Side-chain changes in a minibinder against a Microviridae nonstructural protein

Target sequence, a nonstructural protein from Microviridae sp. or one domain of it: MKTILCSIFDIKSGVYTAPSAFMNDATAIRSATILRADPASPMYAHPEDYVLYKIGEFENTDCSITMETPPIPLGKFIEFKVPAAPTAVDPKNENDPRLEEAKS

Starting binder, 78 residues: SDDKLDAEKMNLKLELQVLMAVLQYFMKNPDQFSKKALKNLKKQIKKAIKRAKNLGYSYADELDEELVERFVKYVDSN

A model of the two together, with the target as the first chain:
């Protein structure tokens, strides 16, 4: 199975985080959006300072790694809209499973 | 130029971080890796180390050299 590899770039420190694997770009952006909404994360306090990058692909059957050179920006965290507050106008789901996925 | 060299070092840093993450995943899940996959991982690690030496890049922050040495010995013995 092939996955994309992503990392978060901190503009202020010039450092990339440890890589994470995602099924596709949309799944990586969804996870970044959850992380931006998490008060415990630095992306919540300073979303303008972080960029989500696609840095490569990983094939788990043979451990093939293909690096993106240069990394491809998927977006700044400030561009990732926090999901609409479900209780503000039209509450859809009080137990948002995306928040539970972000814990792991 | 120095800008191109800095970009190559950053790209190498990212590749080394990925390789270390995959190696750590193997250490936790050794039964999920075929012999072919482990030989390929070893080859990729060695190629990245050679590239680091050619660029004068110190890779000690990204790779646990003791773990890499143990992994290479394991693959070479099996």
């Amino acid at each position: 199975m092939k996955t994309i590899l992503c990392s978060i770039f901190d503009i202020k420190s010039g450092v990339y985080t440890a890589p994470s694997a995602f099924m596709n770009d949309a799944t990586a952006i969804r996870s970044a959006t959850i992380l931006r909404a998490d008060p415990a994360s630095p992306m919540y306090a300073h979303p303008e300072d972080y960029v989500l990058y696609k840095i490569g692909e990983f094939e788990n059957t043979d451990c093939s790694i293909t690096m993106e050179t240069p990394p491809i920006p998927l977006g700044k965290f400030i561009e990732f809209k926090v999901p609409a507050a479900p209780t503000a106008v039209d509450p859809k789901n009080e137990n948002d499973p995306r928040l539970e996925e972000a814990k792991s | 130029s120095d800008d191109k060299l800095d970009a190559e070092k950053m790209n190498l840093k990212l590749e080394l971080q990925v390789l270390m993450a995959v190696l750590q995943y193997f250490m936790k899940n050794p039964d999920q890796f075929s012999k072919k996959a482990l030989k390929n991982l070893k080859k990729q690690i060695k190629k990245a180390i050679k590239r680091a030496k050619n660029l004068g890049y110190s890779y000690a922050d990204e790779l646990d050299e003791e773990l890499v040495e143990r992994f290479v010995k394991y693959v070479d013995s099996n």

The site combines target strand residues, including L5, Y16, I55, F58 and C63 through I65, with loop residues such as P19 and D62. The binder's first helix lays M10, L14, V18, L19 and V22 against the largely hydrophobic part, while N40 and Q44 on its second helix hydrogen-bond to the target's D62–I65 stretch. All structures and outcomes here are predictions, and none has been tested by experiment. Changes always name binder residues, and the starting design is the initial running best.

1. L14->K/L19->T/Q44->M ranks far lower than the running best. In the start, L14 rests on target Y16 and I55, L19 meets target I65, and Q44 hydrogen-bonds to the backbone of target C63 and I65. The mutant cannot be placed reliably, so any explanation is inferred: it brings charge and polarity to hydrophobic contacts and removes a bonding amide.

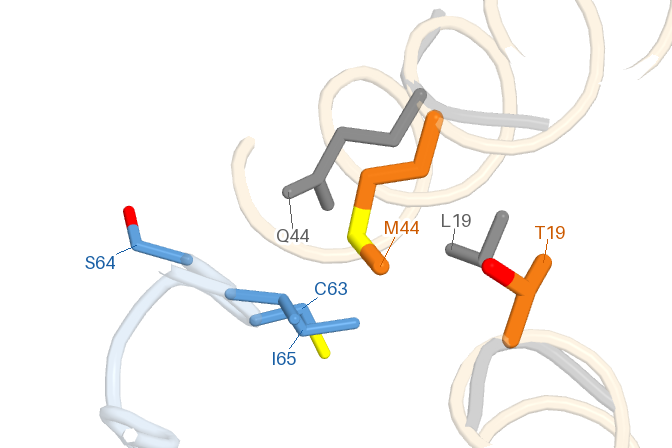
Q44->M and L19->T near target C63, S64 and I65, with the mutant laid onto the earlier pose, old side chains gray, new ones orange and target residues blue. Only one of the repeated predictions is pictured each time, with dashes for its possible hydrogen bonds; some don't hold up in repeat predictions, and the text doesn't count them.

2. L19->M/A37->V is a large predicted loss, with no dependable binding arrangement. Methionine keeps position 19 hydrophobic beside target I65, but is more flexible. A37, in the second helix, lies against target D62 and C63, where a branched valine may lack room.

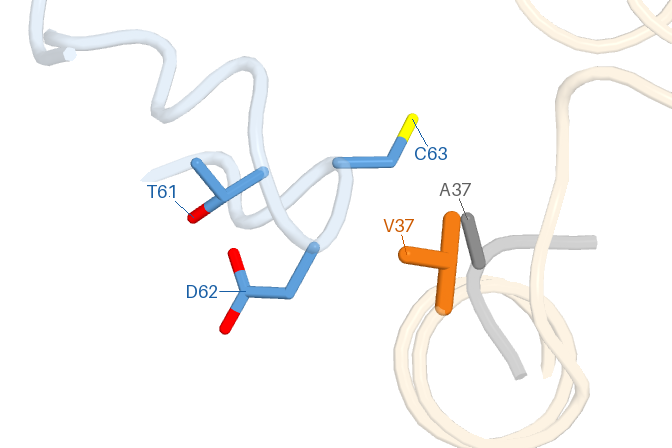
A37->V beside target T61, D62 and C63.

3. L14->Y/Q17->E/Q44->W is computed to be strongly unfavorable, and its placement is uncertain. Tyrosine brings a hydroxyl toward target Y16 and I55, and glutamate charges a first-helix position that grazed target Y16, T17 and P19. Tryptophan probably cannot reproduce Q44's backbone bonds, though any of the changes could be responsible.

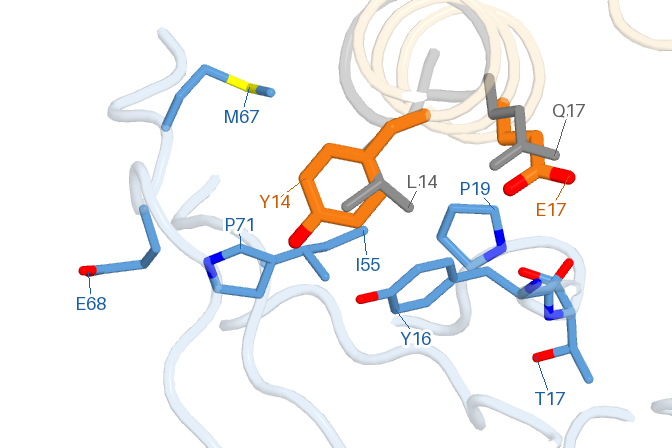
L14->Y and Q17->E with target Y16, T17, P19, I55 and M67.

4. L41->M/Q44->M ranks much lower, again without a trustworthy complex. L41, in the second helix, only brushed target C63, so the likelier cause is at position 44. Methionine has roughly glutamine's length but lacks the amide that engages the target backbone.

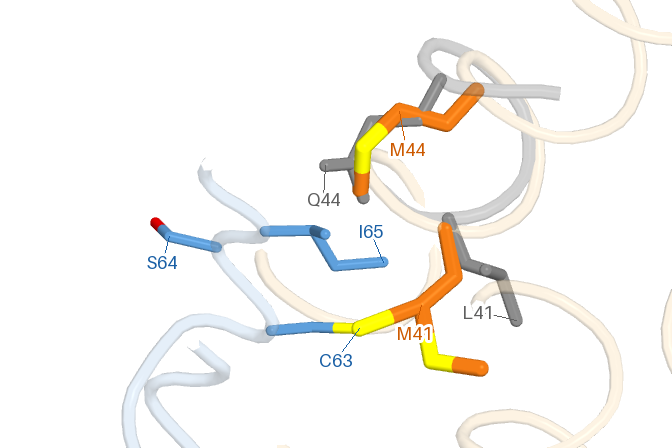
Q44->M and L41->M beside target C63, S64 and I65.

5. E15->D/V18->I gives a large predicted loss. E15, in the first helix, lay along target M67, and V18 sat among target L5, P19, I65 and M67. No reliable model shows the new contacts, but aspartate has less reach and favors helices less, while isoleucine may crowd an occupied space.

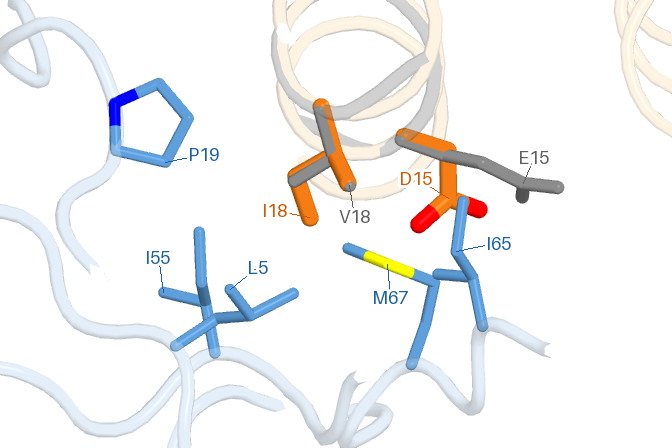
V18->I and E15->D near target L5, P19, I65 and M67, with the mutant laid onto the earlier pose.

6. L14->V/E15->R/L41->F also ranks far lower and cannot be positioned with confidence. Valine may cover less of target Y16 and I55, arginine reverses the charge beside target M67, and phenylalanine adds bulk near target C63. Their effects cannot be separated.

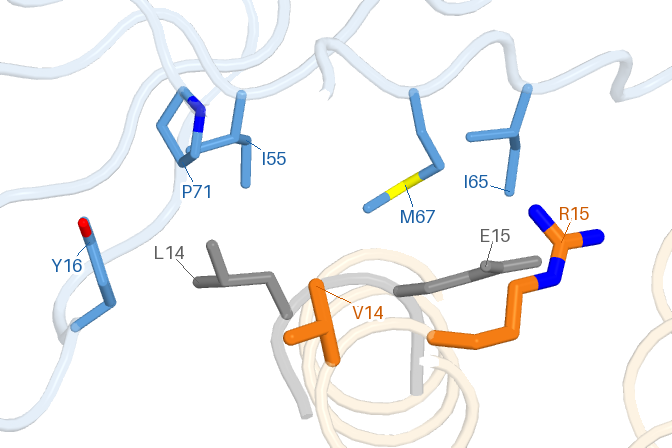
L14->V and E15->R with target Y16, I55, I65 and M67.

7. L19->I ranks higher and becomes the running best. As the only change, it accounts for the result, yet isoleucine makes weaker contact with target I65 than leucine did. The contacts do not explain this improvement.

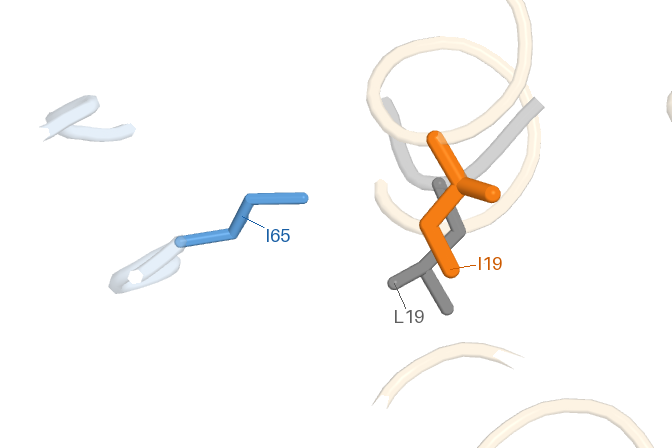
L19->I beside target I65.

8. E15->N/V18->M/N40->D is computed to be very unfavorable, leaving the binding arrangement unresolved. Asparagine shortens the side chain at target M67, and methionine lengthens the one facing target L5 and P19. N40 hydrogen-bonded to the backbone of target D62; aspartate cannot donate such a bond and may be repelled by that acidic residue.

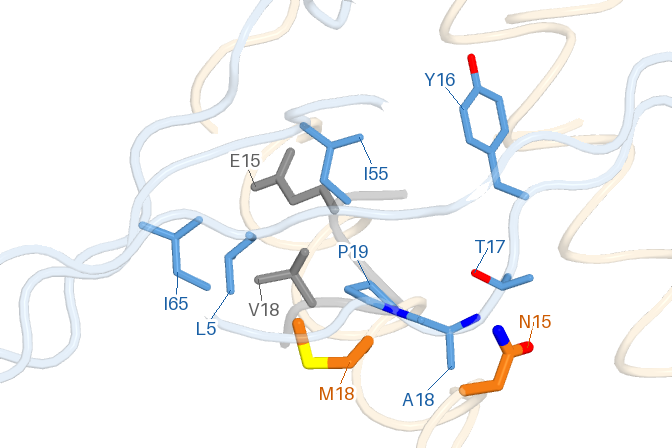
V18->M and E15->N with target L5, Y16, P19, I55 and I65.

9. A21->I/Y25->M/A37->L is a large predicted loss, with no credible placement. In the first helix, A21 only skimmed target P19 and Y25 had no consistent target contact. Suspicion therefore falls on position 37, enlarged once more against target D62 and C63, although effects on the binder's own fold remain possible.

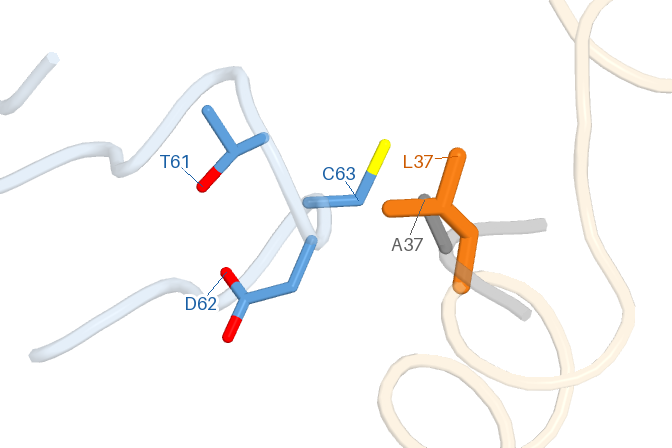
A37->L beside target T61, D62 and C63.

10. M10->Q/E15->Y/S34->T yields a predicted gain, and all three changes enter the running best. Q10 retains methionine's contact with target Y16, and T34, in the loop between the helices, stays at the fringe of target T61. Y15 spans target I65 and M67, where glutamate reached only M67, and the binder's N11 gains a hydrogen bond to the backbone of target E68. An aromatic ring plausibly suits this hydrophobic pair better than a carboxylate, but its contribution is not isolated.

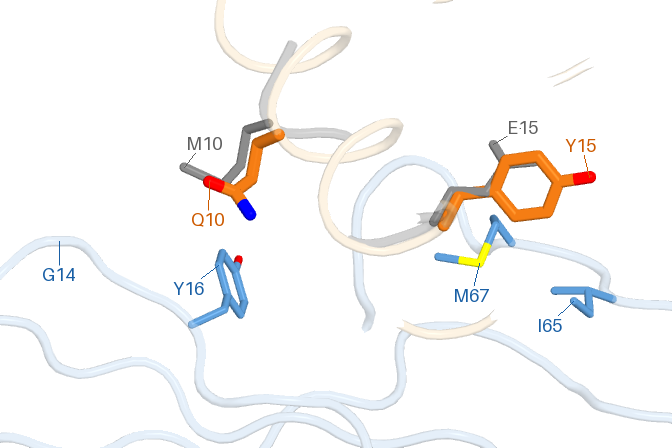
E15->Y and M10->Q with target Y16, I65 and M67.

11. A37->Y ranks far lower than the running best. This lone change is enough to leave the complex without a reliable model. Alanine fitted against target D62 and C63, and a ring there probably pushes the second helix away from its hydrogen-bond partners, consistent with the valine and leucine mutants.

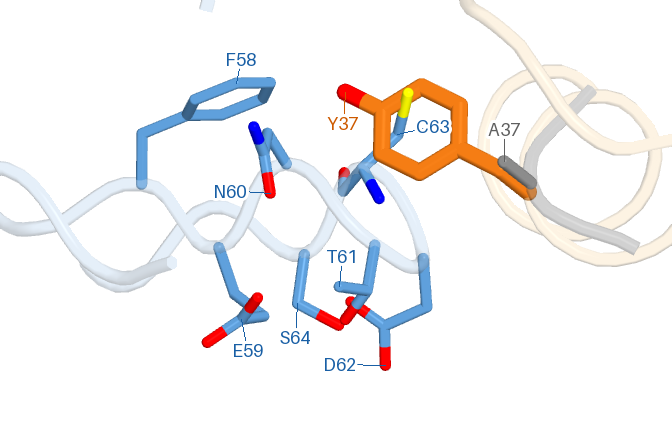
A37->Y near target F58 and T61 through S64, with the mutant laid onto the earlier pose.

12. L14->W/A21->S is computed to be favorable, and both changes are carried forward. Tryptophan keeps leucine's contacts with target Y16 and I55 and extends to target S7, P19, M67 and P71. The binder's N11 now meets target M67 and its Q17 meets target A18, while its A37 loses target C63. Position 21 has no sustained contact before or after, so the broad indole ring is the probable source of the gain. The earlier tyrosine at 14 came with other changes, including the loss of Q44, and need not argue against aromatics here.

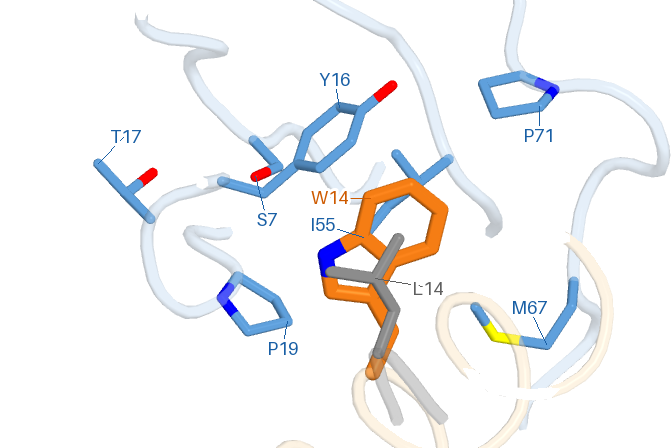
L14->W with target S7, Y16, P19, I55, M67 and P71.

13. W14->L/V22->L ranks lower. Leucine at 14 holds target Y16, P19 and I55 but gives up S7, M67 and P71. L22 keeps valine's contact with target F58 and adds target R98 and L99, and the binder's S21, K36 and A37 also gain contacts. However, Q17 loses target A18 and N40 loses its bond to target S64. The result fits a preference for tryptophan at 14, though V22->L may share the cost.

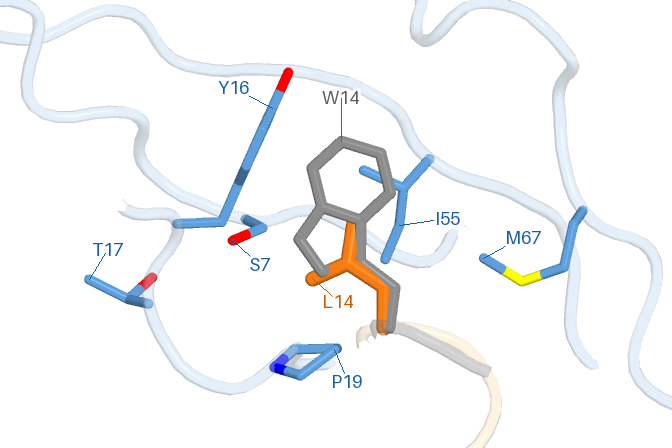
W14->L with target S7, Y16, P19, I55 and M67, with the old binder laid onto the new pose.

14. V18->M/A37->N is a predicted loss. M18 meets the same target residues as valine, L5, P19 and I65. N37 trades alanine's contact with target D62 for one with C63 and a hydrogen bond to the target's T61 backbone. W14 gains a backbone bond to target T17, but N40 again loses its bond to target S64. The larger side chains may shift the binder enough to outweigh the new bonds.

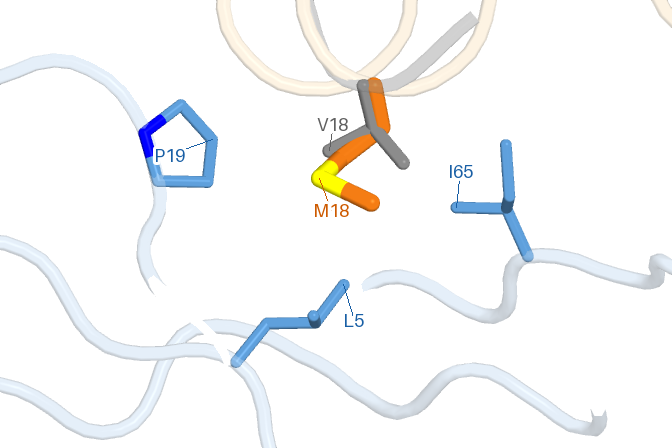
V18->M among target L5, P19 and I65.

15. N11->F/V18->I ranks below the running best. F11, in the first helix, lies across target M67, E68, T69 and P71, but cannot make asparagine's hydrogen bond to the E68 backbone. I18 finds no partners beyond valine's. Either the missing bond or crowding at 18 could explain why wider coverage does not help.

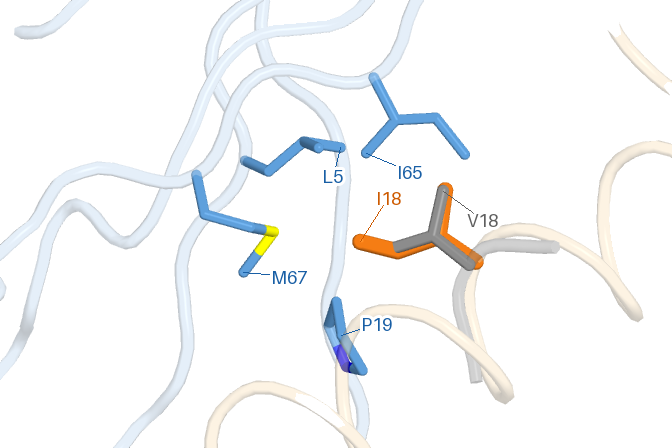
V18->I with target L5, P19, I65 and M67.

16. V18->A/N40->Q/Q44->H is computed to be unfavorable. Alanine at 18 loses target I65 and scarcely reaches target L5 and P19. Q40 rests against target D62 and C63 without asparagine's hydrogen bonds, while H44 preserves the backbone bonds to target C63 and I65. The binder's N11 and W14 both lose target M67. An underfilled position 18 and the missing bonds at 40 are the likeliest costs.

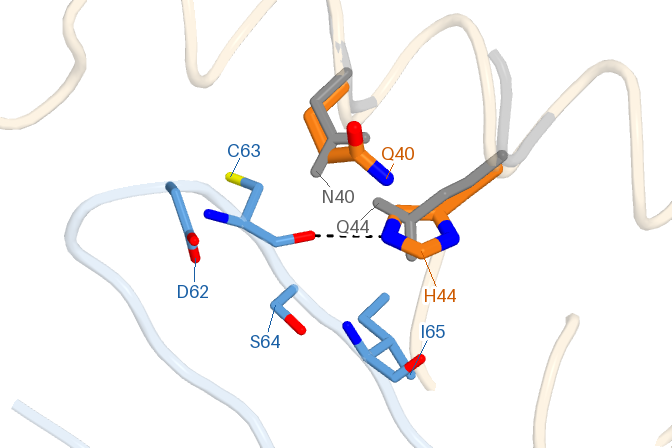
Q44->H and N40->Q beside target D62, C63, S64 and I65.

The best design overall is mutant 12, which carries M10->Q/L14->W/E15->Y/L19->I/A21->S/S34->T. It ranks far higher than the start, and its interface is predicted with confidence.

Final sequence: SDDKLDAEKQNLKWYLQVIMSVLQYFMKNPDQFTKKALKNLKKQIKKAIKRAKNLGYSYADELDEELVERFVKYVDSN

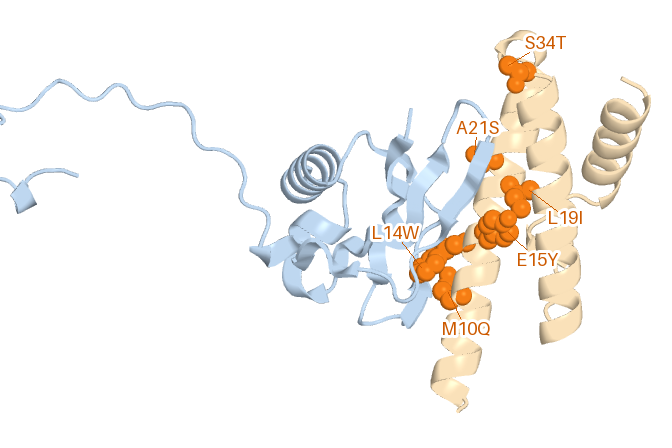
The final complex, with the target pale blue, the binder pale orange and side chains that differ from the start as orange spheres.

The predictions favor a closely fitted hydrophobic face on the binder's first helix: tryptophan at 14 spreading across target Y16, I55 and their neighbors, tyrosine at 15 over target I65 and M67, and valine at 18 among target L5, P19 and I65. Isoleucine is preferred to leucine at 19, while V22 and F33 retain their contacts with target F58 and C63, respectively. Around this face, the predictions favor side chains that bond to the target backbone: N11 to E68, N40 to D62, and Q44 to C63 and I65.

Position 37 appears to need a small residue, since every enlargement ranks lower, including tyrosine on its own. Resizing V18 and removing the hydrogen-bonding groups at 11, 40 or 44 also look best avoided, though that evidence comes from combined changes. Extra contacts alone do not guarantee a predicted gain, particularly when an existing hydrogen bond is lost.